The target is the ETEC_3214 domain-containing protein from Streptomyces antimycoticus, shown here as a sequence that may be one domain of it. The binder is a 74-residue minibinder.

Target sequence: MGAGDSVRRWFRSTFFWRDAEYEKLENLHAGYALDKFREELGAPKLKEPIEKSNYTAYAFEGRGYWVQVIADPFGVAESYAVTACSRDFRPSFSFGQESSTPGRVVLNKSTFASVLNDFFKGEIKARSAFTSNSYVFEVYYGGNGGAYKTYAWGLNDSCEGSPGDAWRSWGFRSNINGRTVPVNRSDKTLLKLMSTTTVNTYAETAPFIKGKEFTKLFPEQVGVDRILIRTT

Starting binder sequence: MSEETREFIRELVRDIRAGNEEALDRLYDEGSPEEIHIMKLVLNMGAGRPEPAEAYARGLDPEVVEFVRELMAE

All structures and outcomes below are computed, not measured, so whether any of these proteins really binds is unknown.

In its modelled pose, the starting design meets the target with helix 2, helix 3 and the loop that follows. On helix 2, the binder's Glu21 and Asp29 form salt bridges with the target's Lys210 and Lys212, while Tyr28 rests against Glu213 and hydrogen-bonds to the backbone of Phe208. On helix 3, His37 sits against the target's Phe74, Lys40 pairs with Glu78, and Leu43 and Ala47 cover Phe208. In the loop, Arg49 lies against Ala147 with Lys149 close by, Glu51 and Pro52 meet Tyr32, Ala55 contacts Ala33 and Val76, and Tyr56 contacts Val76 and hydrogen-bonds to Glu78.

## Trial 1: Arg49→Asn

The swap Arg49→Asn, in the loop after helix 3, is predicted to be helpful, and the variant becomes the best design so far. Arg49 leans on the target's Ala147 but brings its positive charge near Lys149, which is also positive. Asn49 makes only light contact with Gly146, Ala147, Pro207 and Phe208, while the binder's Pro52 gains contact with Pro207. Removing the repulsion between like charges probably outweighs the loss of a larger side chain.

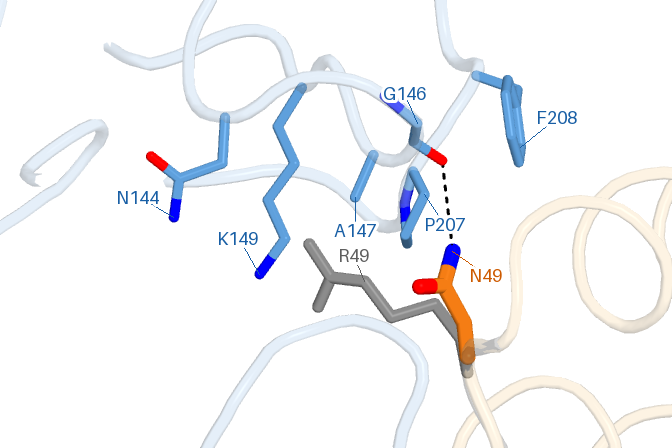
Close-up of Arg49→Asn, with the old side chain in gray, the new one in orange and the target's Asn144, Gly146, Ala147, Lys149, Pro207 and Phe208 in blue. Here and below, any dashes link polar atoms that lie close in one sampled model; the text goes by what most predictions agree on, which may be fewer bonds.

## Trial 2: Asp25→Asn + Asn44→Ser

Made together, Asp25→Asn on helix 2 and Asn44→Ser on helix 3 send computed binding sharply down, and the best design so far stays in place. Asp25 has no lasting contact with the target, whereas Asn44 lies against the target's Phe208. For the variant, the model finds no placement it can trust, so there are no new contacts to read. Serine's smaller side chain may cover Phe208 less well, but the pair cannot be separated.

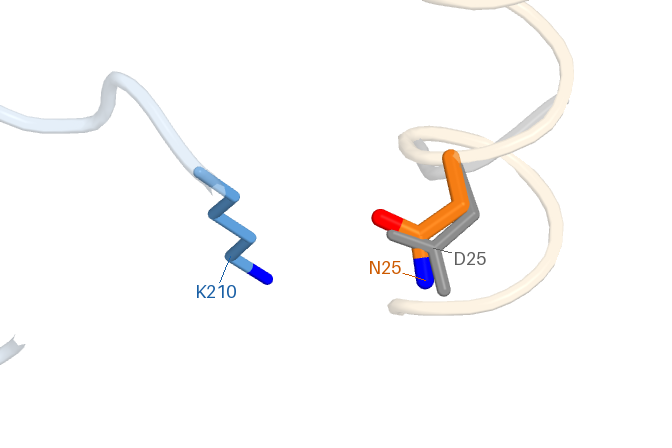
Close-up of Asp25→Asn, with the variant laid onto the earlier design's pose and the target's Lys210 drawn.

## Trial 3: Lys40→Asp

With Lys40→Asp on helix 3, the variant ranks worse and is not carried forward. In the best design so far, Lys40 forms salt bridges with two acidic target residues, Glu78 and Glu213. Asp40 keeps no steady contact with the target. The likely reason is charge: an acid has nothing to pair with here and would be repelled by both glutamates.

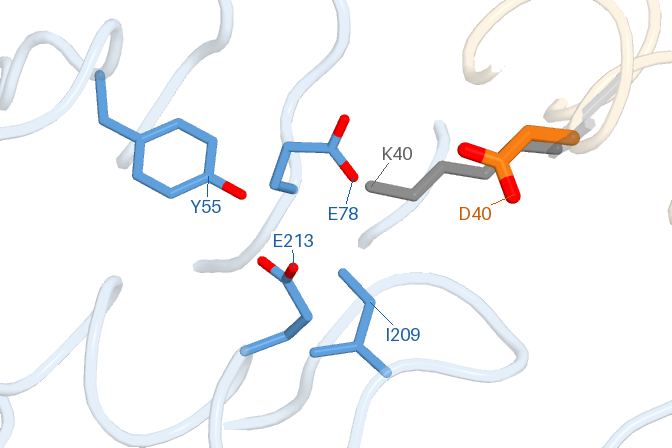
Close-up of Lys40→Asp with the target's Tyr55, Glu78, Ile209 and Glu213.

## Trial 4: Gly46→His

The swap Gly46→His, on helix 3, is predicted to be harmless: computed binding is about the same, and the best design so far is kept. Neither Gly46 nor His46 has a steady contact with the target. At this position the new ring adds nothing to the interface and disturbs nothing that the contacts reveal.

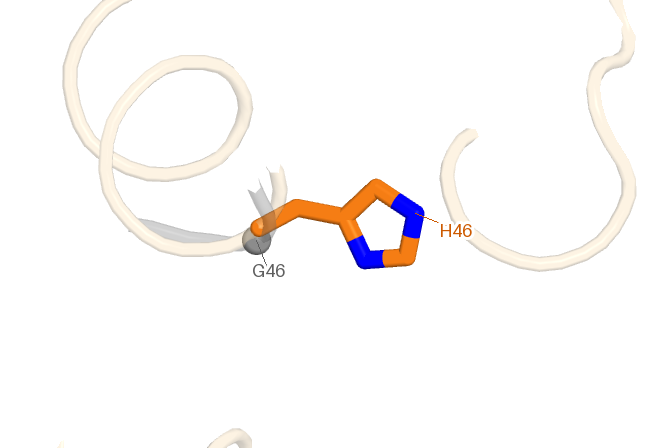
Close-up of Gly46→His, where no target residue is close enough to be drawn.

## Trial 5: Tyr28→Phe + Lys40→Arg + Leu43→Phe

This variant combines Tyr28→Phe on helix 2 with Lys40→Arg and Leu43→Phe on helix 3, and it ranks worse than the best design so far, which remains the reference. Phe28 still rests on the target's Glu213 but, having no hydroxyl, loses the hydrogen bond to the backbone of Phe208. Arg40 keeps its salt bridge with Glu213, gives up the one with Glu78, and gains a hydrogen bond to the backbone of Phe208 and contact with Ile209. Phe43 covers Phe208 as Leu43 did. Gains and losses are mixed, and the contacts do not show which swap costs the most.

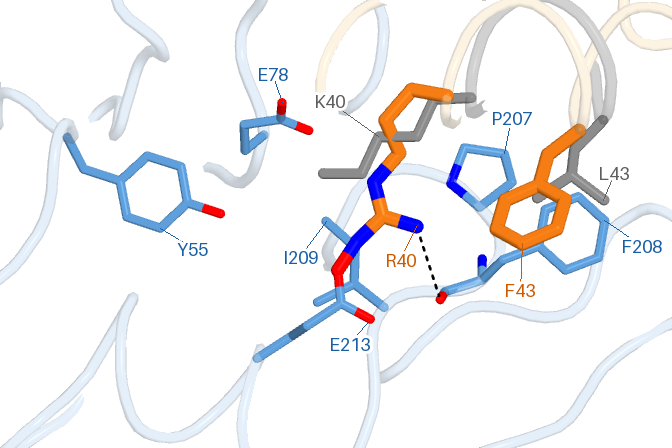
Close-up of Lys40→Arg and Leu43→Phe with the target's Tyr55, Glu78, Pro207, Phe208, Ile209 and Glu213.

## Trial 6: Glu51→Leu

Computed binding goes down with Glu51→Leu, in the loop after helix 3, so the swap is dropped. Glu51 lies against the target's Tyr32, and Leu51 does the same. The listed contact therefore does not explain the result. What has changed is that a charged side chain has become a greasy one, and that loss of polarity may be what counts.

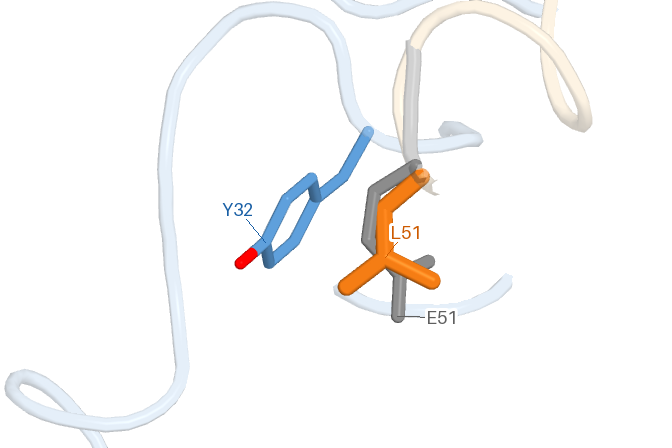
Close-up of Glu51→Leu with the target's Tyr32.

## Trial 7: Glu21→Ala + Gly59→Glu

Glu21→Ala on helix 2 and Gly59→Glu in the loop region are together predicted to be very harmful, and neither is kept. Glu21 holds a salt bridge with the target's Lys210, while Gly59 only grazes Phe74. The variant has no reliable modelled pose. Alanine has no charge with which to hold Lys210, which may contribute, but the swap at Gly59 could matter just as much.

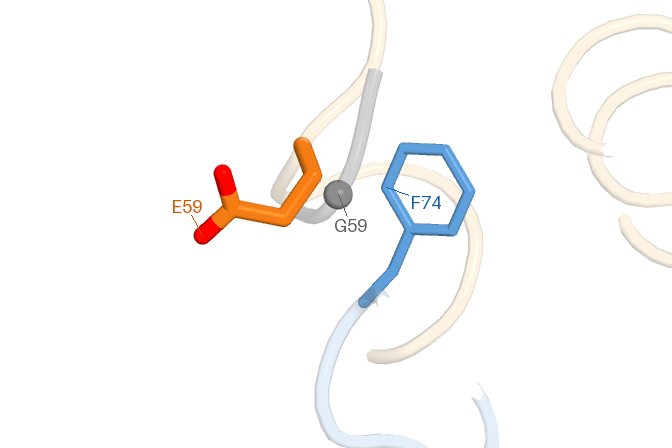
Close-up of Gly59→Glu with the target's Phe74.

## Trial 8: Glu21→Arg + Tyr56→Ile

The pair Glu21→Arg, on helix 2, and Tyr56→Ile, in the loop, ranks far worse, leaving the best design so far unchanged. Before the swaps, Glu21 pairs with the target's Lys210, and Tyr56 lies against Val76 and Glu78 with a hydrogen bond to Glu78. Afterward the model cannot place the binder with confidence. Arginine would set positive against positive at Lys210, and isoleucine cannot make a side-chain hydrogen bond to Glu78. Either loss could contribute, and this variant does not say which dominates.

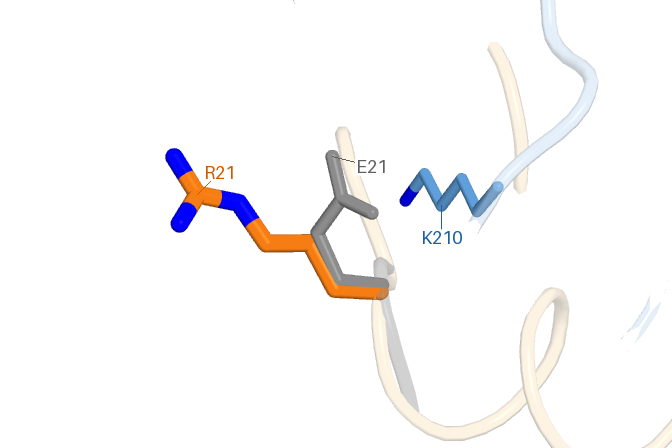
Close-up of Glu21→Arg, with the variant laid onto the earlier design's pose and the target's Lys210 drawn.

## Trial 9: Pro33→Arg + His37→Thr

Pro33→Arg and His37→Thr, both on helix 3, come out far worse as a pair, and the design reverts to the best so far. Pro33 makes only slight contact with the target's Asn54 and Phe74. His37 does more, hydrogen-bonding to Asp72 and stacking its bulk against Phe74. No dependable pose is predicted for the variant. Threonine is smaller and lacks an aromatic ring, so it probably covers Phe74 less well, though the swap at Pro33 may share the blame.

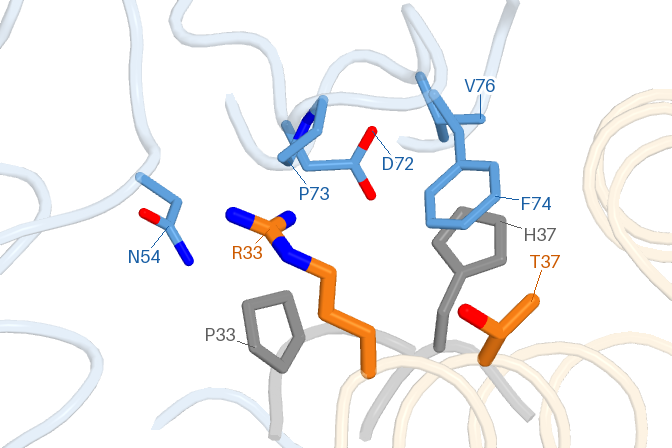
Close-up of Pro33→Arg and His37→Thr with the target's Asn54, Asp72, Pro73, Phe74 and Val76.

## Trial 10: Glu51→Gln + Tyr56→Val

With Glu51→Gln and Tyr56→Val, both in the loop, computed binding falls far below that of the best design so far, which stands. Here the variant does have a pose to examine. Gln51 stays on the target's Tyr32 and adds a hydrogen bond to it. Val56 merely brushes Val76 and loses the hydrogen bond to Glu78. Elsewhere, the binder's Leu24 gains contact with Phe208, but Lys40 loses its salt bridge with Glu213, Pro52 its contact with Pro207, and Ala55 its contact with Val76. The smaller, nonpolar Val56 is a plausible source of the trouble, since the contact at position 51 improves.

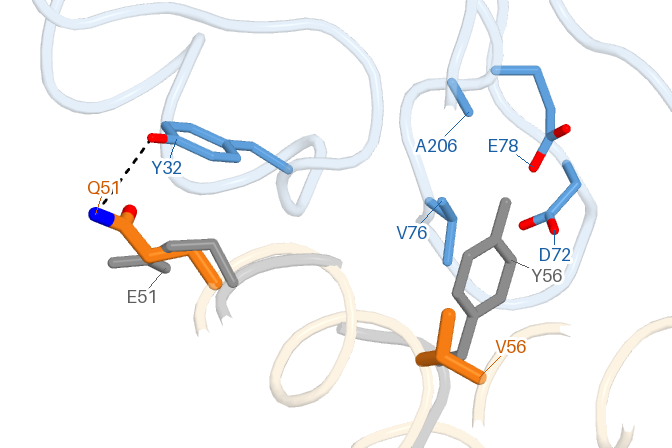
Close-up of Glu51→Gln and Tyr56→Val with the target's Tyr32, Asp72, Val76, Glu78 and Ala206.

## Trial 11: Glu34→Arg + Lys40→Arg + Leu43→Met

Three helix 3 swaps, Glu34→Arg, Lys40→Arg and Leu43→Met, are together predicted to be helpful, and all three are carried forward in the new best design so far. Arg34 touches the target's Phe74 as lightly as Glu34 did. Arg40 keeps the salt bridge with Glu213 but not the one with Glu78, and Met43 still covers Phe208. On helix 2, Tyr28 gains contact with Lys216 and loses its hydrogen bond to the backbone of Phe208. These contacts do not account for the gain, and no single swap can be credited.

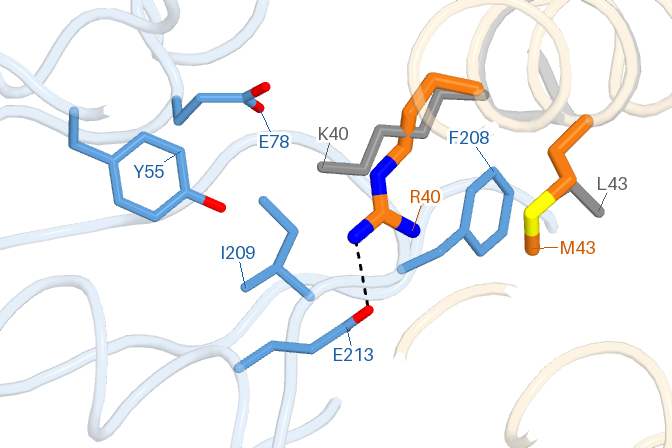
Close-up of Lys40→Arg and Leu43→Met with the target's Tyr55, Glu78, Phe208, Ile209 and Glu213.

## Trial 12: Asn44→Asp + Ala47→Asp + Tyr56→Leu

Asn44→Asp and Ala47→Asp on helix 3, joined by Tyr56→Leu in the loop, make a variant that ranks far worse and is set aside. Asn44 lightly touches the target's Pro207 and Phe208, Ala47 sits against Gly146 and Phe208, and Tyr56 contacts Val76 and Glu78 with a hydrogen bond to the latter. The model offers no trustworthy pose for the variant. A charged aspartate at position 47 would suit the nonpolar Phe208 poorly, but the three swaps cannot be told apart.

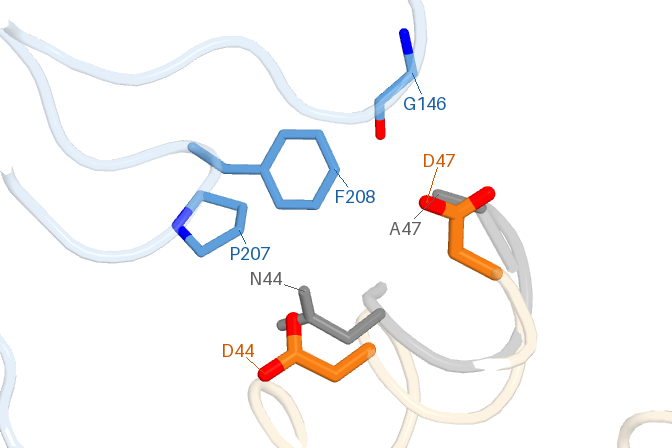
Close-up of Asn44→Asp and Ala47→Asp, with the variant laid onto the earlier design's pose and the target's Gly146, Pro207 and Phe208 drawn.

## Trial 13: Ala55→Arg

Ala55→Arg, a single swap in the loop, is predicted to be very harmful, so alanine stays. Ala55 lies against the target's Tyr32, Ala33 and Val76. With arginine there, the predicted placement is no longer reliable. Because nothing else changes, the effect belongs to this position: a long, charged side chain is probably too large and too polar for a place where a small methyl group fits.

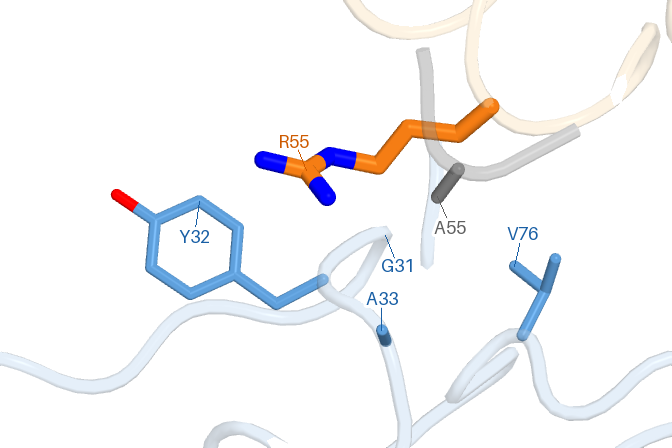
Close-up of Ala55→Arg with the target's Gly31, Tyr32, Ala33 and Val76.

## Trial 14: Arg40→Met

The variant with Arg40→Met, on helix 3, ranks worse, and Arg40 is retained. Arg40 forms a salt bridge with the target's Glu213; Met40 instead rests on Ile209. Around it, His37 gains contact with Val76, Ala47 loses Gly146, and Tyr28 trades its packing against Lys216 for a hydrogen bond from its own backbone to that residue. Methionine is long but uncharged, so the lost pairing with an acid is the likeliest reason.

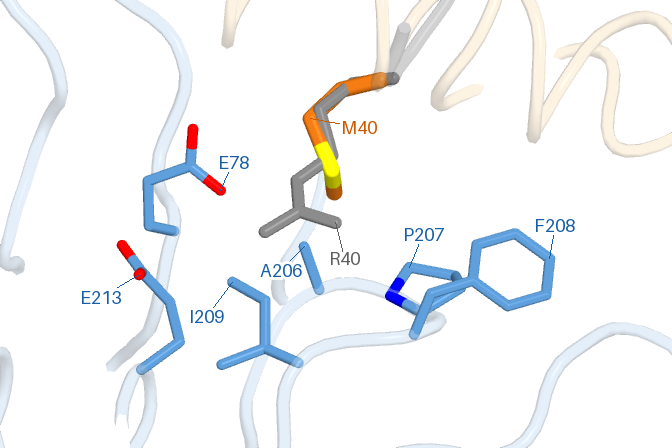
Close-up of Arg40→Met with the target's Glu78, Ala206, Pro207, Phe208, Ile209 and Glu213.

## Trial 15: Leu24→Ile + Gly48→Glu

Leu24→Ile on helix 2 and Gly48→Glu on helix 3 raise computed binding together, and both enter the best design so far. Neither original residue has a steady contact. Ile24 now rests on the target's Phe208, while Glu48 forms a salt bridge with Lys149, hydrogen-bonds to His29, and touches His29 and Pro207. The whole pose shifts: Arg40 exchanges Glu213 for Glu78 and hydrogen-bonds to the backbone of Pro207, while Tyr28 loses Lys216 and Asp29 loses its salt bridge with Lys212. An acid facing Lys149 is a plausible source of the gain, though Ile24 may share in it.

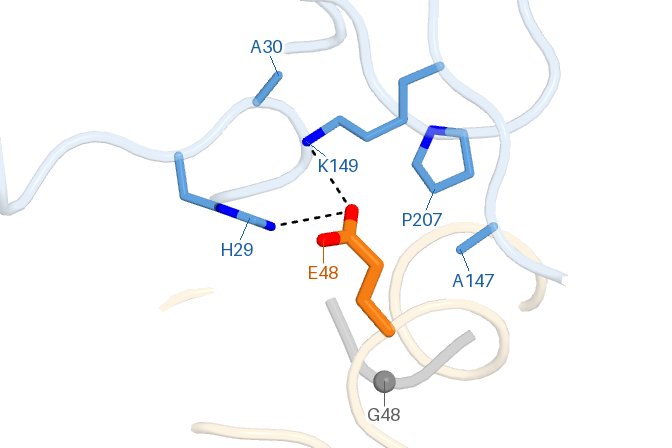
Close-up of Gly48→Glu, with the old binder laid onto the new pose and the target's His29, Ala30, Ala147, Lys149 and Pro207 drawn.

## Trial 16: Gly46→His

Gly46→His, tried again in the shifted pose, is now predicted to be very harmful, and glycine is kept. As before, neither residue has a steady contact with the target. The recorded loss is elsewhere: the binder's Tyr56 no longer hydrogen-bonds to the target's His29. The same swap was harmless in the earlier design, so its effect depends on the surrounding design, and the contacts do not show how it reaches Tyr56.

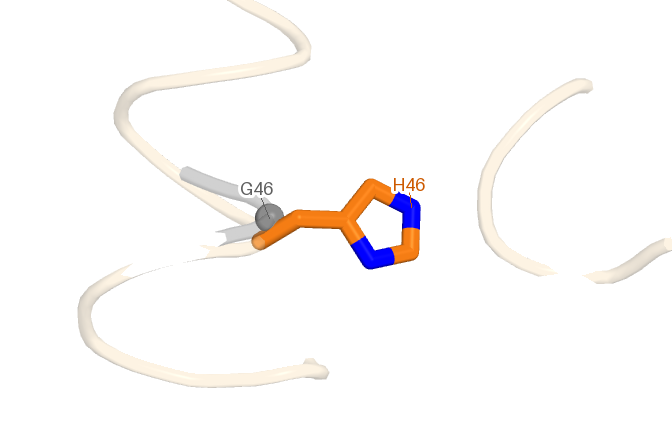
Close-up of Gly46→His in the later design, where no target residue is close enough to be drawn.

## Trial 17: Val42→Ile

Val42→Ile, on helix 3, ranks far worse, and valine remains. This residue has no steady contact with the target before or after the swap. Yet Ala47 loses its contact with the target's Ala147, and Tyr56 again loses its hydrogen bond to His29. The effect must be indirect, and the contacts leave its cause open, even though the swap adds only a little bulk.

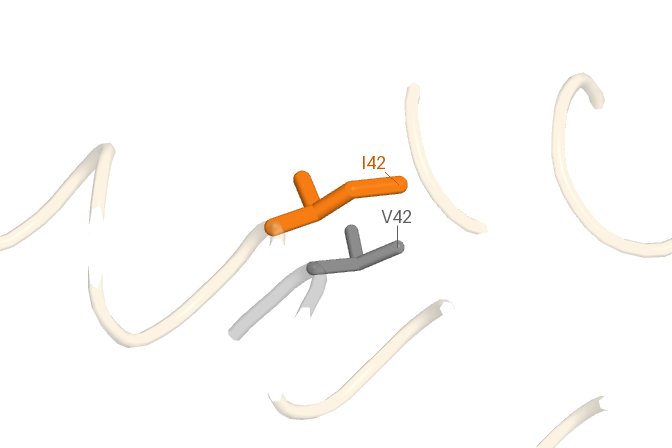
Close-up of Val42→Ile, where no target residue is close enough to be drawn.

## The final design

The best design overall is the one reached with Leu24→Ile + Gly48→Glu. It also carries Arg49→Asn, Glu34→Arg, Lys40→Arg and Leu43→Met, and it is predicted to bind far better than the start.

Final binder sequence: MSEETREFIRELVRDIRAGNEEAIDRLYDEGSPREIHIMRLVMNMGAENPEPAEAYARGLDPEVVEFVRELMAE

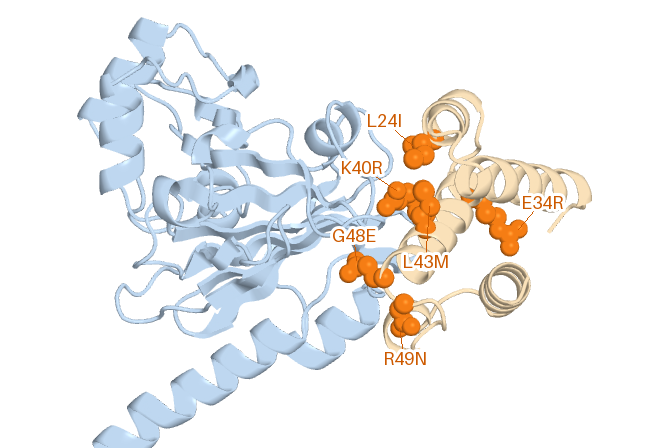
The whole final complex, with the target in pale blue, the binder in pale orange and the side chains that differ from the start as orange spheres.

## What this target wants from a binder

The predictions favor a binder whose helix 3 carries most of the interface, with helix 2 and the following loop in support. Position 40 gives the clearest lesson. It needs a positive side chain for the target's Glu78 and Glu213: lysine and arginine both appear in leading designs, while aspartate and methionine each rank worse alone.

Near the target's Lys149, the charge preference reverses. Replacing Arg49 with neutral asparagine helps, and Glu48 pairs with the lysine in the final design, though it arrived with Ile24.

The target's Phe208 favors nonpolar cover, supplied in the final design by Ile24, Met43 and Ala47. Position 55 should stay small, since arginine alone is very harmful there. Tyrosine looks best at position 56, where it contacts the target's Gly31 and Tyr32 and hydrogen-bonds to His29 in the final pose. Isoleucine, valine and leucine all fail there, but always beside other swaps. His37, which meets Asp72 and Phe74, also looks worth keeping, with the same doubt.

Avoid leucine at position 51. Treat Gly46 and Val42 with care as well: they do not touch the target, yet changing either in the final design is predicted to be costly.